User: What is the target, and where does the antibody meet it?

Expert: It is a DUF1569 domain-containing protein from Acinetobacter, possibly just one domain of it. The site combines helical surface with neighbouring loops.

User: Here is the target sequence: MQDMTSIQNLAQFKQFLMAQQGKTAQTLHWTLAQICEHCAQTILCSMQGYPTLKPLWFRHSIGALILKIFLFRGKMSHNLQAPLVGAKPIEINAQSAIDVLLQSIAQFQSYQGMLQPHFIFGQMSHADYDRYFTLHLKDHFSEVQFCN

The starting antibody Fv is: VH: EVQLQESGPSLVKPSQTLSLTCSVTGDSVTSDEWSWIRKFPGNKLEYMGYIDYDGDTYYHPSLKSRISITRDTSKNQYYLQLNSVTTEDTATYYCASDDDGVWGAGTTVTVSS VL: DIVLTQSPATLSVTPGDSVSLSCRASQSVLKRLHWYQQKSHESPRLLIKYGDVLNSGIPSRFSGSGSGTDFTLSINSVETEDFGMYFCQQDVFEPYTFGGGTKLEIK

Predicted starting complex, target first:
């Protein structure tokens, strides 16, 4: 049984992922590949832009409040980030899936350009994005069991 | 085995509406992301849009004011409607399964007076 | 929009040669880069999905590699049936886009 409660930032989550290389994974809903792709896309959008933003009034009010709650609690609710029905299939192995996610984390960690606003939460600093991505990853990976 | 077959007119006059039908066999029209793609003279491909599992649609921004993609689950078909066509809409039109990467044979549509 | 740049535009070879075709994305497309072959008067045929997964029924002389922005389609020992157009396509971010194509032709 994996324990992620000690993971507080992306650097620590990256180390956790690297320790899982070579293992197989069992999941409850999405495949590991779908989880890794979704999380990698979320991270890439902070640099490239999210394709659809919630209205500015929402991001400055409800979205900002939700982000404050997540960052204060250090915990993120599955229901607020629930996967879309009919998630797109992807047929890559566990090693490739983990590598895709590791590459997106590394790209974010080295990124020095202007960060794009989050589609719900609006403008975020690199540090706030790091904390958000850590919580988002822990939430999705709570459904993953790595095995030898 | 999924198979797709386009049908519709080969000649459409400018300002008219282009209407195409894709007949799907070997799979349900509700079980994939079903797309329309066109190939212009000169081999340029354009992804026009899709209708997905839930019946939600996506349209290319340049076509959004003129395009409609719909389906009929009882006939296992989905449709392209492109309004107000011009000669620049002359292309070979394909229907395709996005999940399987399978395309229909294509139908060439010429927009000409 | 994500631009896919294919090179070379045309590749002239003799049957038996081994070749590599390049597709470069303007932004990361992760592993969602697919390769299609289109011969004259035929519909496109999916060869490689997700950068490096050989599609069912495709000869093993075809292979793919890459992730992120740089992708390669390789054909080991080109056969006469392989001549035609090759397109890459991304489906990670809408609008989904295709490369301009590489024409593989007989020398």
């Amino acid at each position: 049984m994996q324990d992620m409660t000690s993971i507080q930032n992306l650097a620590q989550f990256k180390q956790f992922l690297m320790a899982q290389q070579g293992k197989t994974a069992q999941t409850l809903h999405w495949t590991l590949a779908q989880i890794c792709e979704h999380c990698a896309q979320t991270i890439l959008c902070s640099m490239q832009g999210y394709p659809t933003l919630k209205p500015l009034w929402f991001r400055h009010s409800i979205g900002a409040l939700i982000l404050k709650i997540f960052l204060f609690r250090g915990k993120m609710s599955h229901n607020l980030q629930a996967p879309l029905v009919g998630a797109k299939p992807i047929e890559i192995n566990a090693q490739s899936a983990i590598d895709v996610l590791l590459q997106s984390i590394a790209q974010f960690q080295s990124y020095q350009g202007m960060l794009q606003p989050h589609f719900i939460f609006g403008q975020m600093s690199h540090a706030d994005y790091d904390r958000y991505f850590t919580l988002h990853l822990k939430d999705h990976f709570s459904e993953v069991q790595f095995c030898n | 085995e999924v198979q797709l077959q386009e049908s519709g007119p080969s000649l459409v006059k400018p300002s008219q509406t282009l209407s195409l039908t894709c007949s799907v066999t070997g799979d349900s029209v509700t079980s994939d992301e079903w797309s329309w793609i066109r190939k212009f003279p000169g081999n340029k491909l354009e992804y026009m849009g899709y209708i997905d599992y839930d019946g939600d649609t996506y349209y290319h921004p340049s076509l959004k004011s003129r395009i409609s993609i719909t389906r009929d689950t009882s006939k296992n078909q989905y449709y392209l409607q492109l309004n107000s066509v011009t000669t620049e809409d002359t292309a070979t039109y394909y229907c395709a399964s996005d999940d399987d990467g399978v395309w229909g044979a294509g139908t060439t549509v010429t927009v000409s007076s | 929009d994500i631009v896919l740049t294919q090179s070379p535009a045309t590749l002239s070879v003799t049957p038996g040669d081994s070749v590599s075709l390049s597709c470069r994305a303007s932004q990361s497309v992760l592993k969602r880069l697919h390769w299609y072959q289109q011969k004259s008067h035929e519909s496109p045929r999916l060869l490689i999905k997700y950068g490096d997964v050989l599609n069912s029924g495709i000869p093993s002389r075809f292979s793919g590699s890459g992730s992120g922005t740089d992708f390669t389609l390789s054909i080991n020992s080109v056969e006469t049936e392989d001549f035609g157009m090759y397109f890459c396509q991304q489906d990670v971010f809408e609008p989904y886009t295709f490369g301009g194509g590489t024409k593989l032709e007989i020398k």

How should I read the results?

Expert: All structures and all gains or losses in binding are computed, and none is confirmed by measurement. Numbering runs sequentially along each chain, not by an antibody scheme. Antibody residues are marked heavy or light. Each variant is compared with the incumbent, the best design so far.

User: What happens with light K31S, R32E and F93N?

Expert: This variant is expected to be a much weaker binder. Light K31 in CDR-L1 rests against target I92 and V100, and light F93 in CDR-L3 against target C45. Light R32 forms a salt bridge with target E37, so reversing its charge plausibly creates repulsion. No reliable pose emerges, leaving the new contacts unknown.

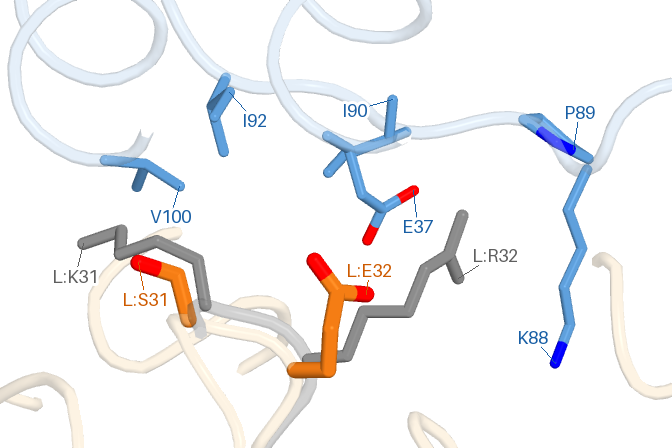
Light R32E and K31S are overlaid on the earlier pose near target E37, K88 and I92, with old side chains gray, new ones orange and target residues blue. The close-ups each come from a single predicted structure, whose polar contacts are dashed; the text goes by what most predictions agree on, which may be fewer bonds.

User: And heavy D54E with light Y50F and V53Q?

Expert: Expect a much weaker binder, with no dependable placement. Light Y50 in CDR-L2 lies along target I90, E91 and I92 and hydrogen-bonds to the target P89 backbone. Phenylalanine keeps the ring but lacks the hydroxyl, which may matter. Light V53 only grazes target E91, and heavy D54 makes no lasting contact.

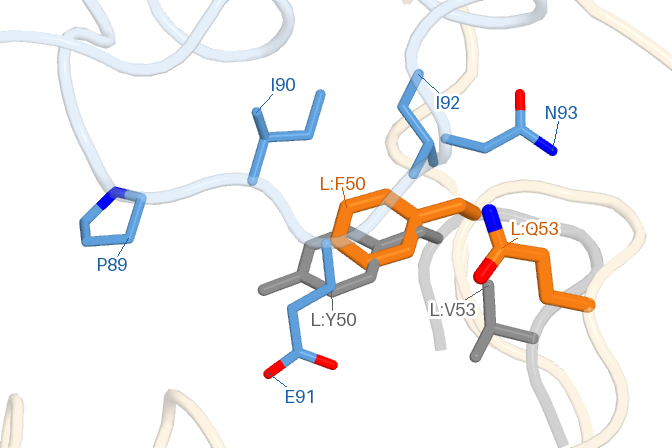
Light Y50F and V53Q appear beside target P89 through N93.

User: What about heavy D54A with light L30R and K49S?

Expert: The prediction is a far weaker binder whose position is unresolved. Light L30 nestles among target A40, Q41, L44 and V100, a mostly nonpolar patch that probably suits arginine poorly. Serine also cannot preserve the salt bridge from framework residue light K49 to target E91.

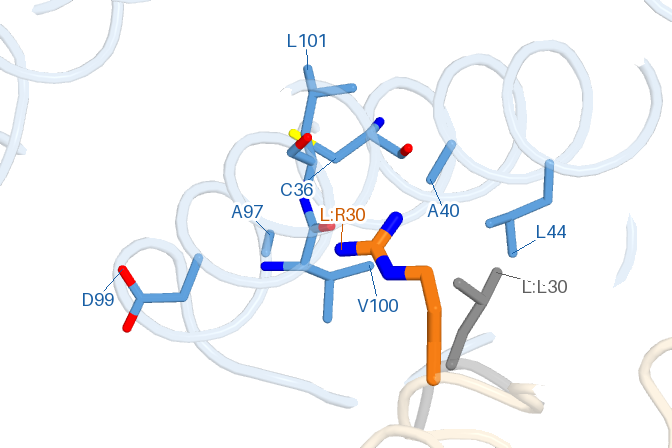
Light L30R is superimposed on the earlier pose near target A40, L44 and V100.

User: How do light Q27N, Y50D and Y96L fare?

Expert: They are expected to give a much weaker binder, without a trustworthy pose. Light Q27, which touches target Q48, gets shorter, and leucine cannot reproduce light Y96's hydrogen bond to target K88. Aspartate at light 50 removes the ring and may repel target E91.

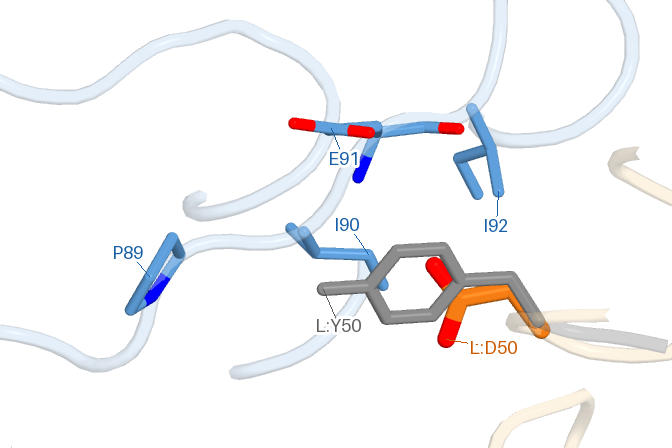
Light Y50D is set on the earlier pose beside target P89 through I92.

User: Suppose we take heavy E33D with light R32H and Y50N?

Expert: A far weaker binder is predicted, and its placement is uncertain. Histidine is shorter than arginine and mostly neutral, so it probably cannot sustain the bridge to target E37. Asparagine offers the target isoleucines little surface, while heavy E33 only brushes target K88 to begin with.

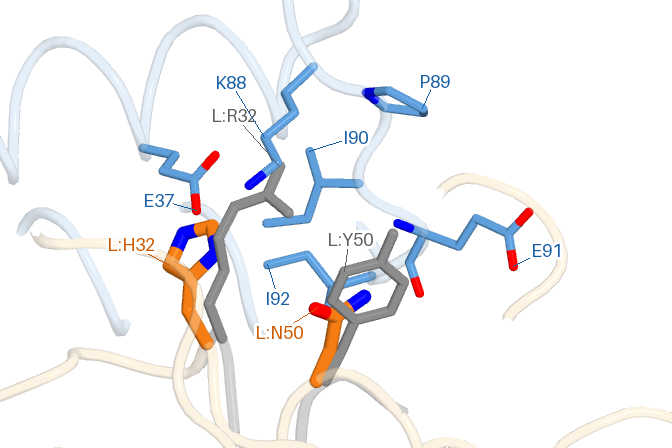
Light R32H and Y50N are overlaid on the earlier pose near target E37 and K88 through I92.

User: What of heavy D99F with light D91Q and F93Y?

Expert: This is expected to be a much weaker binder, with no settled pose. Glutamine removes the charge behind light D91's salt bridge to target K88, one possible cause. Light F93 also gains a hydroxyl, and heavy D99 in CDR-H3, which skims target P89, becomes bulky and nonpolar.

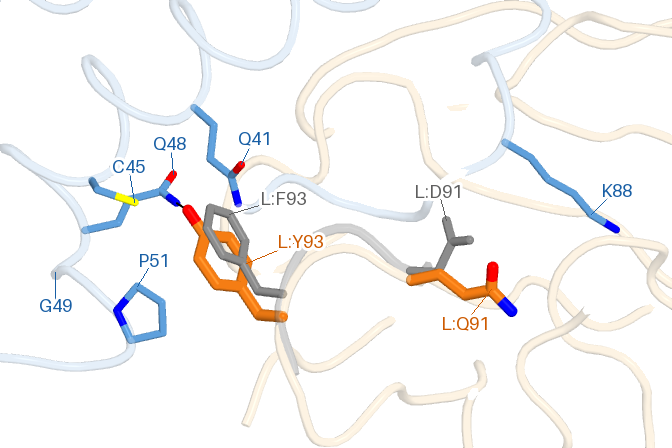
Light F93Y and D91Q are shown with target Q41, C45 and K88.

User: And light R32S, Y50E and F93W?

Expert: Together they make a far weaker predicted binder that cannot be placed reliably. Serine cannot pair with target E37 as arginine does, glutamate brings like charge toward target E91, and tryptophan may crowd target C45.

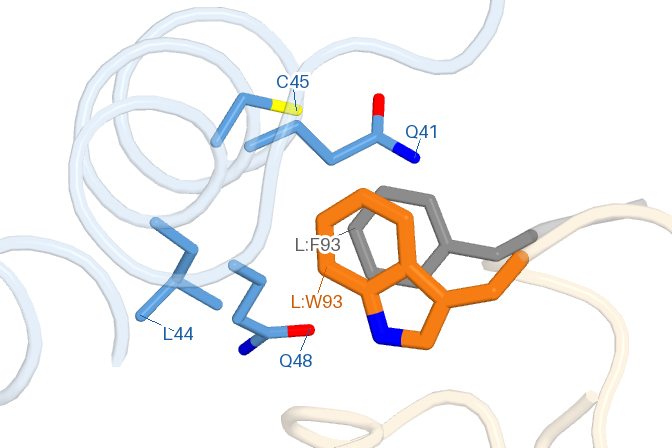
Light F93W is laid over the earlier pose near target Q41, L44, C45 and Q48.

User: How about heavy E33R and Y53S with light Y50N?

Expert: Expect a much weaker binder, its pose undetermined. The original heavy residues make only glancing contact, with target K88 and P89 respectively, though arginine might repel that lysine. Losing the light Y50 ring is another plausible cause.

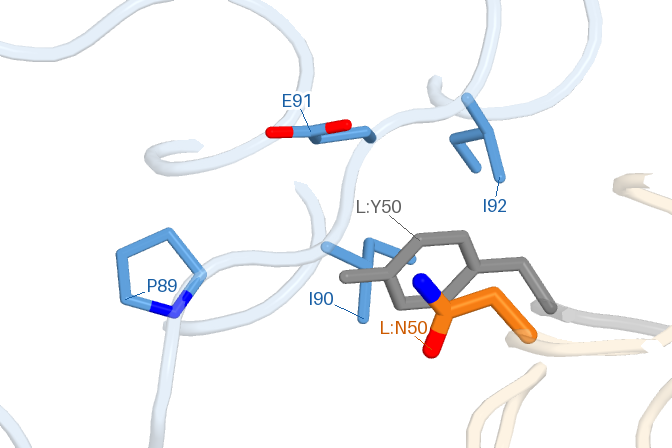
Light Y50N appears next to target P89 through I92.

User: What comes of heavy D99V with light Y50K and F93L?

Expert: The variant is expected to be a far weaker binder, lacking a credible pose. Lysine could in principle pair with target E91, but it probably replaces tyrosine's broad packing poorly. Leucine also offers target C45 less surface than phenylalanine.

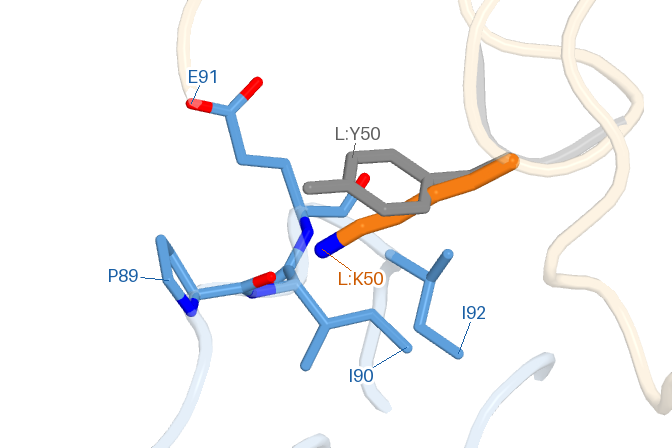
Light Y50K is superimposed on the earlier pose beside target P89 through I92.

User: And heavy D99E with light Y50I and F93E?

Expert: A weaker binder is predicted, in a different pose. Heavy E99 contacts target P51, T52, V85 and G86, hydrogen-bonding to T52 and the G86 backbone. Light I50 leaves the target's I90–I92 stretch and only grazes target Q48, G49 and Y50, while light E93 meets target L56 instead of C45. The new contacts apparently do not repay those lost.

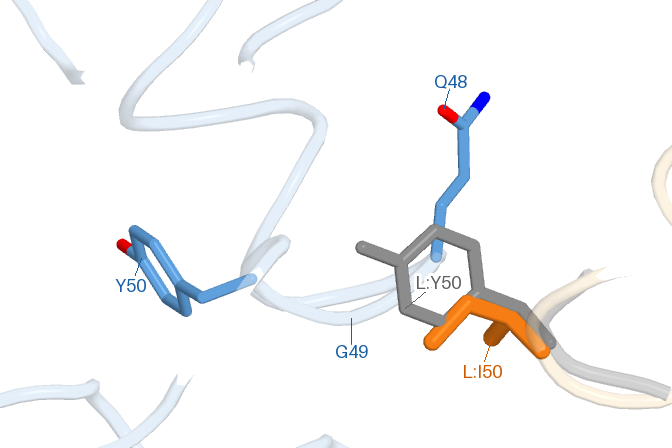
Light Y50I is shown near target Q48, G49 and Y50, with the old binder laid onto the new pose.

User: What about heavy E33S and D99S with light S28Y?

Expert: That is expected to be a much weaker binder. Light S28 hardly reaches target L44 and Q48, whereas tyrosine leans on L44 and hydrogen-bonds to target Q107 and, through its backbone, Q48. Light Q27 also bonds to target Q48. However, both heavy positions lose their faint contacts, and light D91 loses its backbone hydrogen bond to target K88. The contacts do not readily explain so large a drop.

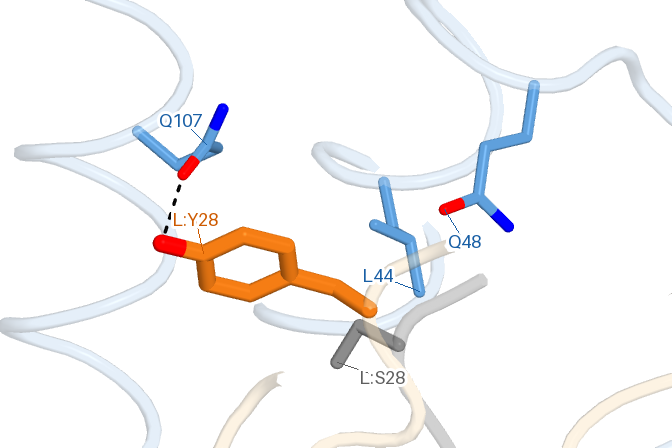
Light S28Y appears with target L44, Q48 and Q107.

User: How do light R32L, V53I and Y96T do?

Expert: They yield a far weaker predicted binder with no clear placement. Leucine can neither pair with target E37 nor hydrogen-bond to the target P89 backbone as arginine does. Threonine is probably too short to reach target K88.

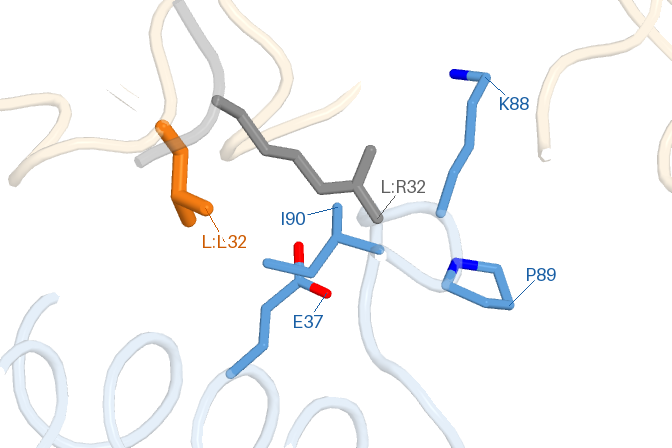
Light R32L is shown among target E37, K88, P89 and I90.

User: And heavy D54E with light S28A and D91Y?

Expert: Expect a much weaker binder, with no reliable pose. Heavy D54 and light S28 make little or no contact, so the likelier cause is tyrosine replacing the charged partner of target K88.

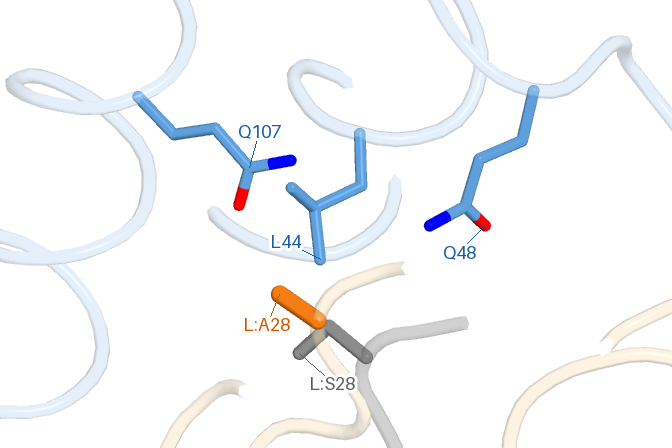
Light S28A appears near target L44, Q48 and Q107.

User: What happens with heavy Y58Q and light V92F and F93M?

Expert: This variant is expected to be a stronger binder and becomes the incumbent. Light F92 keeps valine's contact with target Q41 using a larger side chain, and light M93 shifts from target C45 to P51. Flexible methionine may fit this surface better, though no substitution is isolated. Heavy 58 stays out of contact. Light Q27 loses its packing on target Q48, and light S67 its hydrogen bond to target Q103.

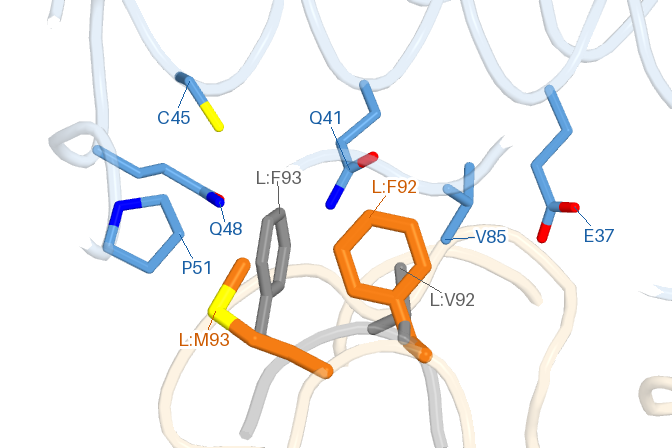
Light F93M and V92F are shown with target Q41, C45 and P51.

User: On that incumbent, what about light S28G, L30Y and Y50F?

Expert: A much weaker binder is predicted, its position unresolved. Light S28 now hydrogen-bonds through its backbone to target Q48, and glycine may loosen that loop. Tyrosine may overfill leucine's place against target A40, L44 and V100, while light Y50 loses its hydroxyl.

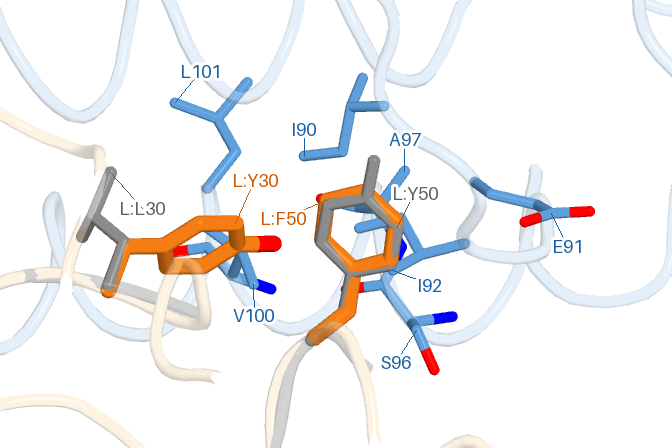
Light L30Y and Y50F are overlaid on the earlier pose near target I90, I92 and V100.

User: And heavy D56K and D98N with light P95Q?

Expert: These are expected to give a stronger binder, which becomes the incumbent. None of the original residues holds a steady contact, and afterwards only heavy N98 brushes target K88, so the effect may be indirect. Light Q27 and S67 regain their contacts, and light M93 adds target Q41. Light R32 loses its packing on target E37 and its hydrogen bond to target P89, but keeps the salt bridge and escapes the like charge of target K88.

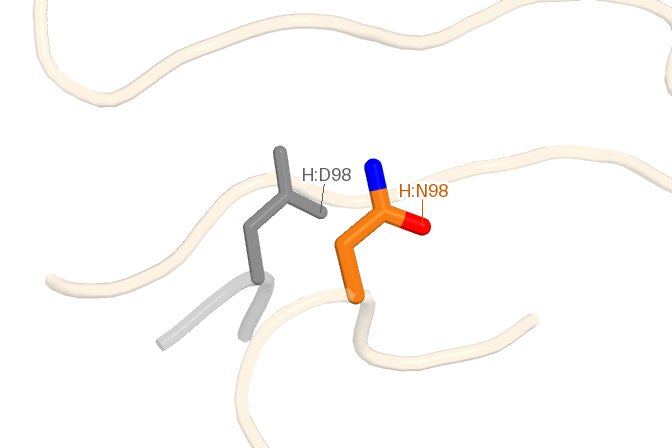
Heavy D98N is shown with no target residue close enough to draw.

User: Which design is best overall?

Expert: The one carrying heavy D56K, Y58Q and D98N with light V92F, F93M and P95Q. It is expected to be a much stronger binder than the start, and its interface is modelled with confidence.

Its sequence is: VH: EVQLQESGPSLVKPSQTLSLTCSVTGDSVTSDEWSWIRKFPGNKLEYMGYIDYDGKTQYHPSLKSRISITRDTSKNQYYLQLNSVTTEDTATYYCASNDDGVWGAGTTVTVSS VL: DIVLTQSPATLSVTPGDSVSLSCRASQSVLKRLHWYQQKSHESPRLLIKYGDVLNSGIPSRFSGSGSGTDFTLSINSVETEDFGMYFCQQDFMEQYTFGGGTKLEIK

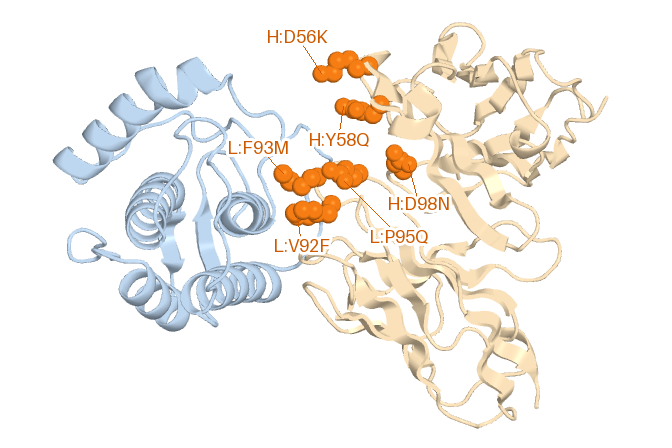
The final complex shows the target in pale blue, the binder in pale orange and the changed side chains as orange spheres.

User: So what does this target want from a binder?

Expert: The predictions favor an interface carried by the light chain. They keep leucine at light 30 against target A40, L44 and V100, and tyrosine at light 50 along target I90 to I92. Positive side chains at light 32 and 49 pair with target E37 and E91. Hydrophobic residues suit CDR-L3, with light F92 on target L44 and light M93 against target Q41, P51, L84 and V85.

They disfavor replacing light L30, R32 or Y50, and likewise light D91 or Y96, although that pair's starting contacts with target K88 do not persist. Extra contacts alone do not assure a predicted gain. Because the substitutions always come in groups, each individual preference remains an inference.